# Fitting a nanobody to a surface of mixed chemistry

How do you bind a surface that is both oily and charged? Nonpolar side chains favor burial, while the charged groups beside them resist losing their water. Our target, a DUF4124 domain-containing protein from Comamonadaceae, poses this problem at a site where aromatic and aliphatic residues lie among lysines, an arginine and acidic groups.

Here is the target: MRYFFLLLFALFLSVAQAHTYKCKDKNGNWTEQACPDYEQRKQEEINKLSKQIEMKNWEPRIGMSASEVSQVIKSDQCRSTKAYKWCGPFKINATKTARGTREQWVFTNYNGMPLWYLYFDNGILVTIQD

And here is our starting nanobody, 125 residues long: DVQLVESGGGSVQAGGSLRLSCAASGKTDDLQLMGWFRQAPGKEREGVAAGATKLDWTYYADSVKGRFTVSLDNAENTVYLQMNSLKPEDTALYYCAASRFMYFGEIRPEDFNYWGQGTQVTVSS

Every structure and binding outcome we discuss is computed, with nothing measured at the bench. Numbering runs sequentially along each chain, without an antibody scheme. Each step makes substitutions in the best design so far, which we call the reference.

## Step 1: L55S, F101V and F104E

We begin with three nonpolar binder residues. L55, in CDR2, rests against target F90, I92 and W105. In CDR3, F101 meets target K91 and G112, while F104 meets S70, I73, K74 and F90.

The variant ranks lower, and we keep the starting design. It has no reliable bound pose, so we cannot inspect new contacts. Lost nonpolar surface is a plausible cause, though we cannot single out one substitution.

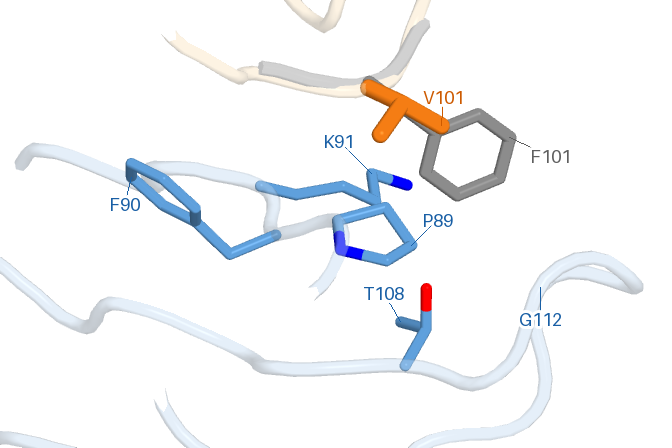
F101V is overlaid on the earlier pose near target P89, F90 and K91, with the old side chain gray, the new one orange and target residues blue. Only one of the repeated predictions is pictured each time, with dashes for its possible hydrogen bonds; only those that persist from model to model count as bonds in the text.

## Step 2: L55K and G105T

Now lysine replaces the leucine facing target F90, I92 and W105, and threonine replaces a CDR3 glycine that grazes target R79.

Predicted binding is reduced, leaving the reference in place. The variant's position is uncertain. A charge may be costly against that nonpolar patch, or threonine may restrict the loop's backbone.

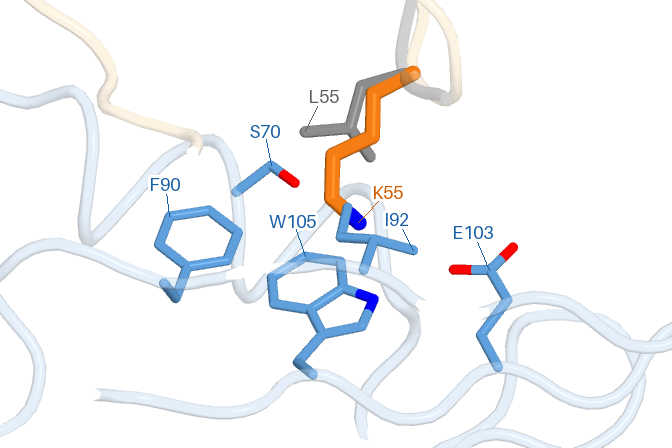
L55K is overlaid on the earlier pose beside target F90, I92 and W105.

## Step 3: L55Y and M102E

The same leucine becomes tyrosine. Glutamate replaces M102 in CDR3, which lies against target F90 and shares a backbone-to-backbone hydrogen bond with it.

This pair is predicted to bind worse and is dropped. No dependable pose emerges, but both substitutions put polar groups near target F90, where burying them could be unfavorable.

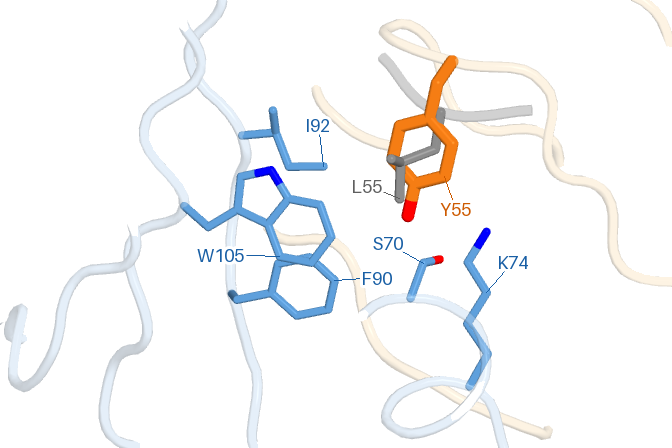
L55Y appears with target F90, I92 and W105.

## Step 4: R100E

Here we reverse a single charge. Binder R100, in CDR3, makes only glancing contact with target K91.

Predicted binding is improved, and R100E enters the reference. The glutamate also just brushes K91, so packing does not explain the gain. Electrostatics probably does: charges act at a distance, and an acid should suit a nearby lysine better than arginine would.

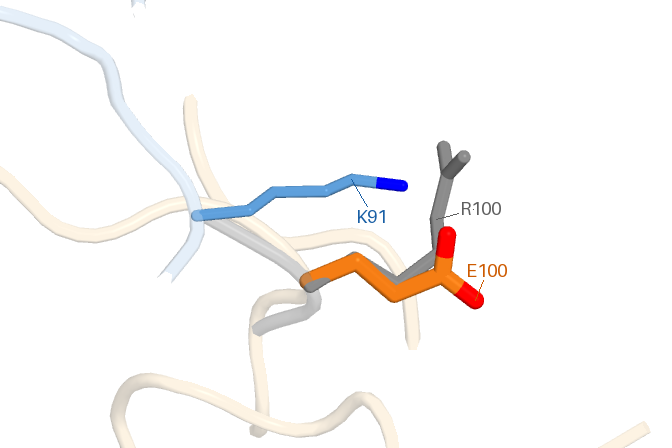
R100E is shown beside target K91.

## Step 5: W57D and F104Y

Binder W57, in CDR2, leans on target K74 and becomes aspartate. F104, touching target I73, K74 and F90, gains a hydroxyl.

The modelled interface deteriorates, so neither substitution stays. We have no trustworthy pose to read. Aspartate may forfeit packing along the lysine's carbon chain, or the tyrosine hydroxyl may lack room or a partner.

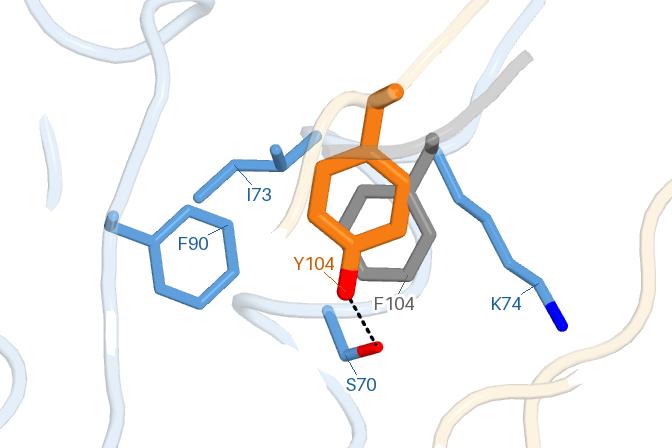
F104Y is shown among target S70, I73, K74 and F90.

## Step 6: K54Q and L55I

Consider two CDR2 neighbors. K54 touches target I92 and hydrogen-bonds to its backbone, while L55 still lies on target F90, I92 and W105.

The variant ranks far higher and becomes the reference. Q54 keeps contact with I92 but bonds to the backbone of target A94, and I55 meets target I92 and E103. Notice that the pose shifts too: binder M102 reaches target I92, F104 reaches target W105, and R108 comes near the like-charged target R79. Removing a positive charge and moving a side-chain branch may together allow a better seating, but their contributions are inseparable here.

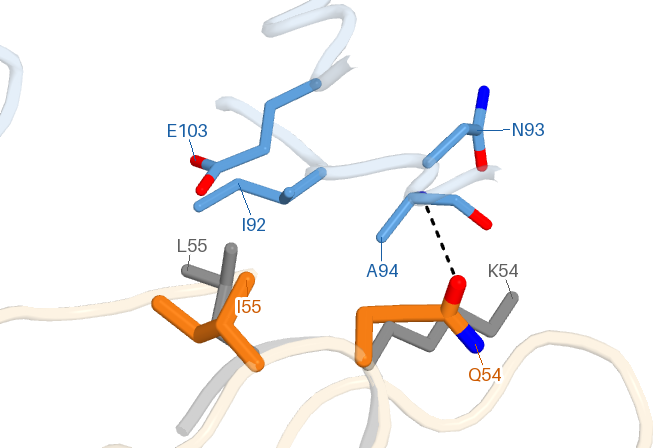
K54Q and L55I appear near target I92, A94 and E103, with the old binder overlaid on the new pose.

## Step 7: F104L and G105A

Binder F104 now sits against target S70, K74, F90 and W105, and G105 skims K74. They become leucine and alanine.

Predicted binding is greatly reduced, and the reference stands. L104 retains the other contacts but loses W105, while A105 lightly touches target K74 and R79. Leucine probably fills the space less well than a ring, although losing glycine's flexibility could also matter.

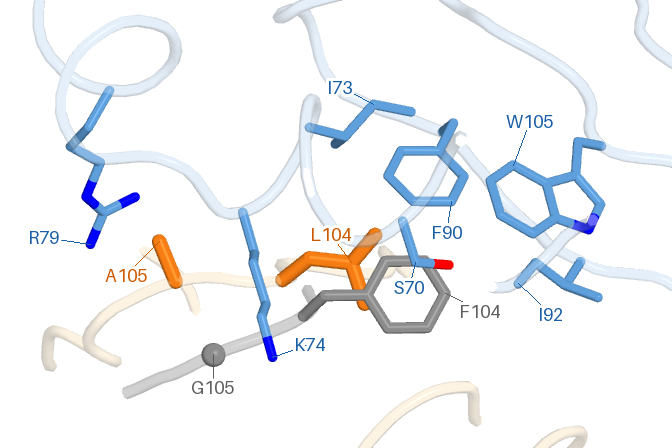
F104L and G105A are shown with target K74, R79, F90 and W105.

## Step 8: Y103H and F104R

This time arginine replaces that ring, and histidine replaces binder Y103, which only grazes target R79.

The design ranks far lower and is set aside. H103 has no persistent target contact. R104 hydrogen-bonds to target S70 but loses the ring's packing, suggesting that one polar bond is poor compensation for burial against aromatic neighbors.

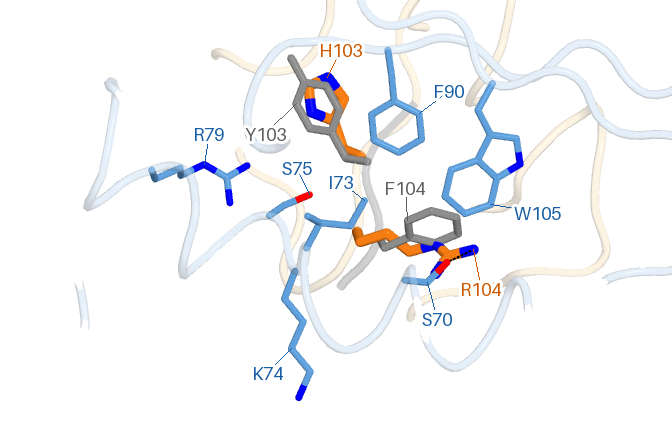
Y103H and F104R appear with target S70, R79, F90 and W105.

## Step 9: Q32D, Y103D and R108Y

In CDR1, Q32 contacts target K91 and I92 and hydrogen-bonds to the I92 backbone. It becomes aspartate, as does Y103, at the fringe of target R79. Tyrosine replaces binder R108, which presses against that same arginine.

The modelled interface deteriorates sharply, and we carry nothing forward. The pose is unresolved. One possibility is that aspartate cannot donate a hydrogen bond as Q32 can, but three simultaneous substitutions leave the cause open.

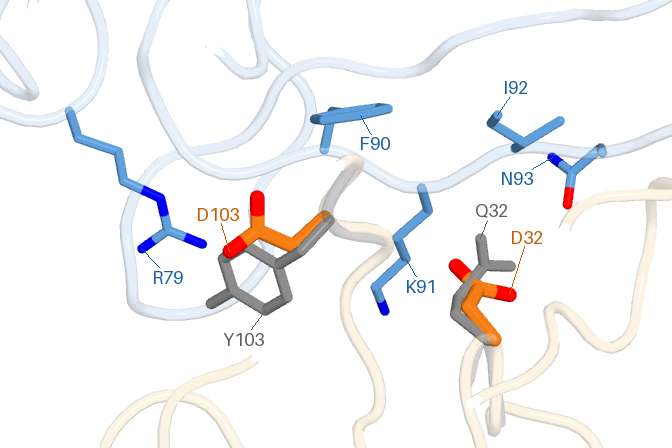
Q32D and Y103D are overlaid on the earlier pose near target R79, K91 and I92.

## Step 10: M102V

Valine now replaces binder M102, which touches target F90 and I92 and pairs with the F90 backbone.

The variant is predicted to bind worse, so methionine stays. Valine preserves the backbone bond and both neighbors, leaving the loss unexplained by contacts alone. Perhaps a longer, flexible chain fits more closely than a short, branched one.

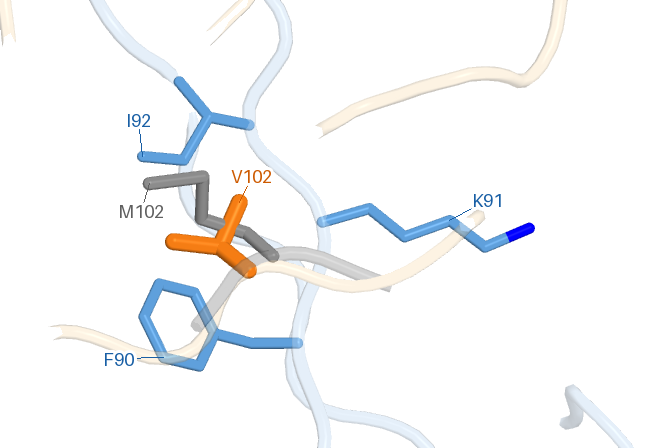
M102V is shown against target F90, K91 and I92.

## Step 11: F104L, R108M and D111A

Leucine again replaces the ring on target S70, K74, F90 and W105. We also remove two binder charges at target R79: the adjacent R108, and D111, which forms a salt bridge with it.

This combination ranks much lower and is discarded. L104 picks up target I73 but loses W105, and neither M108 nor A111 holds a steady contact. Losing the ring and the salt bridge plausibly outweighs any relief of repulsion.

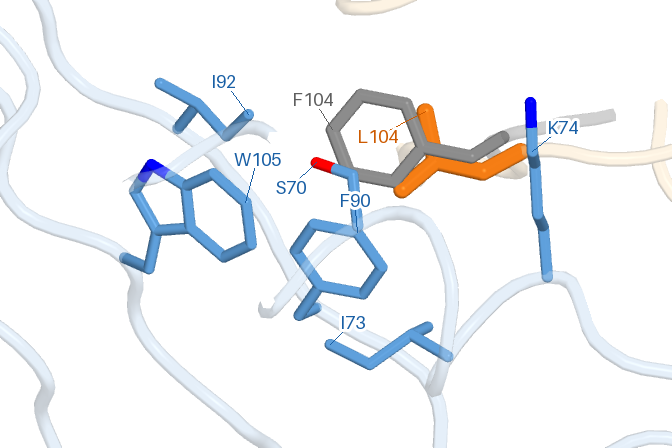
F104L appears among target I73, K74, F90 and W105.

## Step 12: Q32L and F101Y

Binder Q32, with its contacts to target K91 and I92 and its bond to the I92 backbone, becomes leucine. F101, resting on target P89 and K91, becomes tyrosine.

Predicted binding falls steeply, and the reference is unchanged. The variant cannot be placed with confidence. Leucine's side chain cannot hydrogen-bond, which would fit the result with Q32D, but the added hydroxyl may contribute as well.

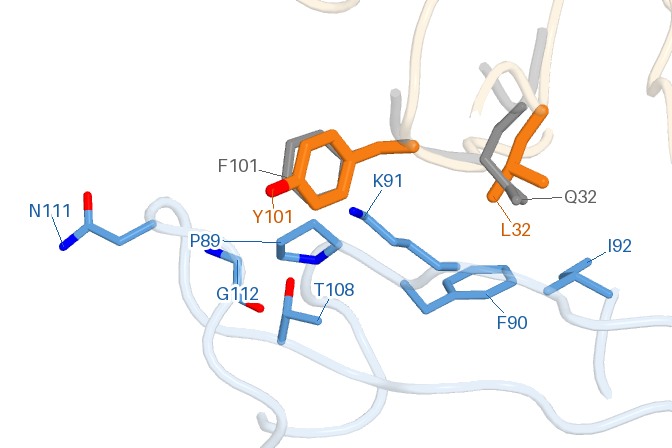
Q32L and F101Y are overlaid on the earlier pose beside target P89, K91 and I92.

## Step 13: Q54N, W57Y and R108Y

We shorten binder Q54, which touches target I92 and bonds to the A94 backbone. Tyrosines replace W57, now without a stable target contact, and R108, still against target R79.

The modelled interface improves, and all three join the reference. N54 bonds to the I92 backbone, Y57 makes no steady contact, and Y108 lies on target S75 and R79. Exchanging repulsion for ring packing is an appealing explanation. However, R108Y is not isolated here, and it also belongs to the lower-ranked variant of step 9.

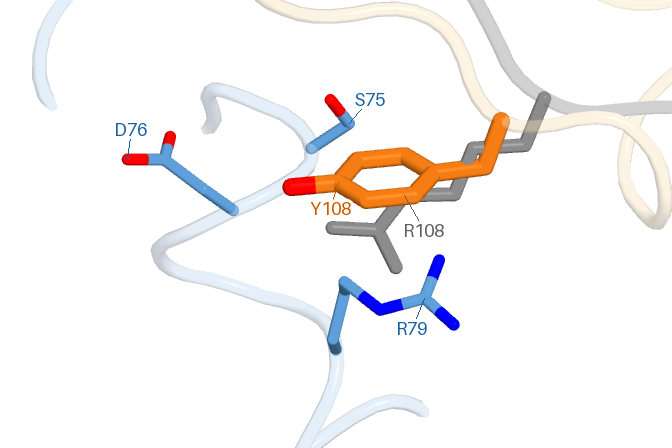
R108Y is shown with target S75, D76 and R79.

## Step 14: M102W

We return to the methionine on target F90 and I92, with its backbone bond to F90, and substitute tryptophan.

The design is predicted to bind far worse, so we retain M102. No convincing pose is found. The bulky indole may be too large to let the two backbones pair.

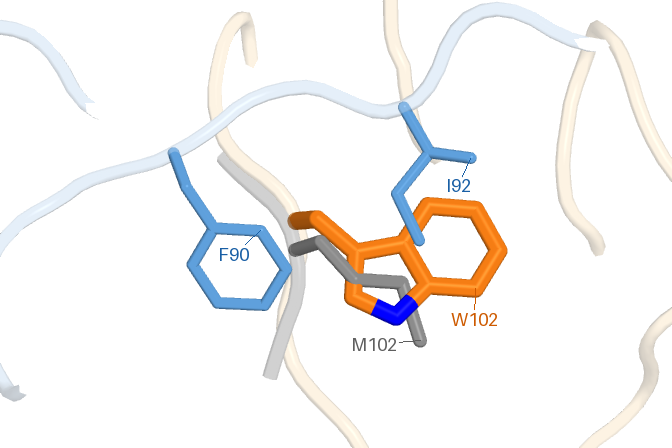
M102W appears beside target F90 and I92.

## Step 15: F101A and D111S

Alanine replaces binder F101, which covers target P89 and K91. Serine replaces D111, which now forms salt bridges with target R79 and K82.

The pair ranks lower and is not kept. A101 merely brushes target P89 and F90, and S111 has no lasting contact. Lost packing, lost charge pairing or both could account for this.

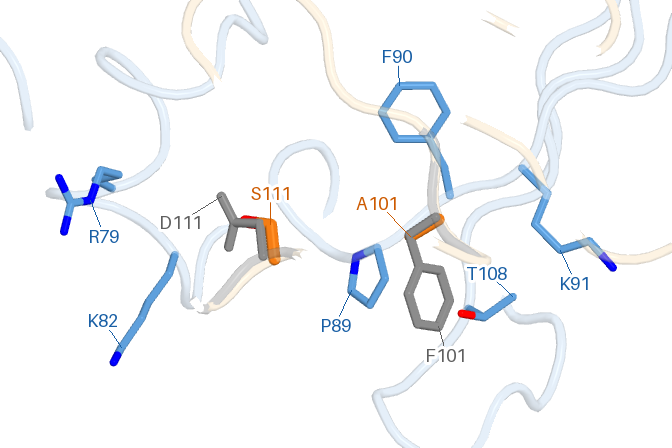
F101A and D111S are shown with target R79, K82, P89 and K91.

## Step 16: N54D

Binder N54 hydrogen-bonds to the backbone of target I92. Aspartate has nearly the same shape but carries a negative charge.

Predicted binding is reduced, and asparagine remains. D54 bonds to the backbone of target A94 instead. A neutral amide probably suits this spot because it can both donate and accept hydrogen bonds, and costs less to remove from water.

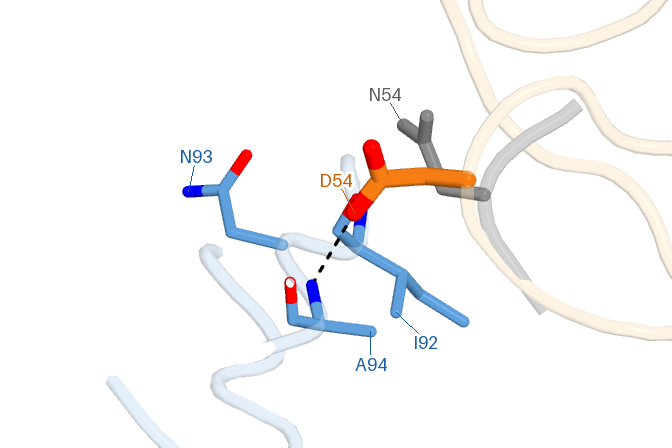
N54D appears alongside target I92, N93 and A94.

## What this target asks of a binder

The best design is the reference from step 13, which ranks far higher than the start and has a confidently predicted interface. Relative to the start, it carries K54N, L55I, W57Y, R100E and R108Y.

Its sequence is: DVQLVESGGGSVQAGGSLRLSCAASGKTDDLQLMGWFRQAPGKEREGVAAGATNIDYTYYADSVKGRFTVSLDNAENTVYLQMNSLKPEDTALYYCAASEFMYFGEIYPEDFNYWGQGTQVTVSS

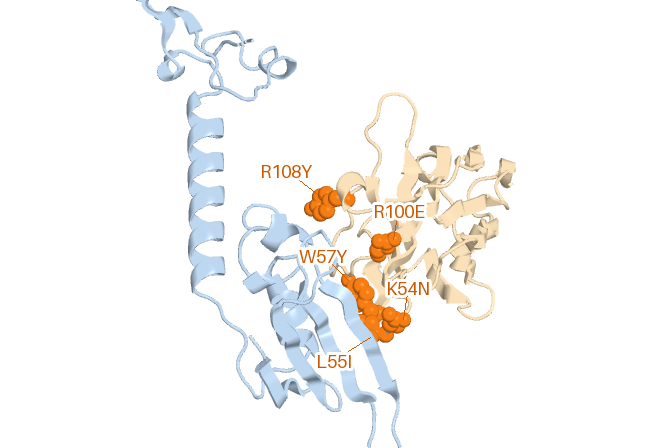
The whole final complex shows the target in pale blue and the binder in pale orange, with side chains that differ from the start as orange spheres.

At the center, the predictions favor well-fitted nonpolar side chains around target F90, I92 and W105. That means phenylalanine at binder 104, an aliphatic residue such as isoleucine at 55, and methionine at 102, with F101 covering target P89 and K91. The evidence for methionine is the most direct, since the other positions change only in combinations.

Along the target backbone at I92, the predictions favor neutral amides, supplied by binder Q32 and N54. Around the basic residues, they favor selectively placed acids: binder E100 near target K91, E110 paired with R79, and D111 paired with R79 and K82. Binder Y108 adds packing on R79 without a like charge.

The same predictions argue against making the nonpolar contacts polar, removing the rings at 101 and 104, or putting valine or tryptophan at 102. They also caution against adding acids everywhere: negative charge is expected to help near this target's positive side chains, while its exposed backbone appears better served by an amide.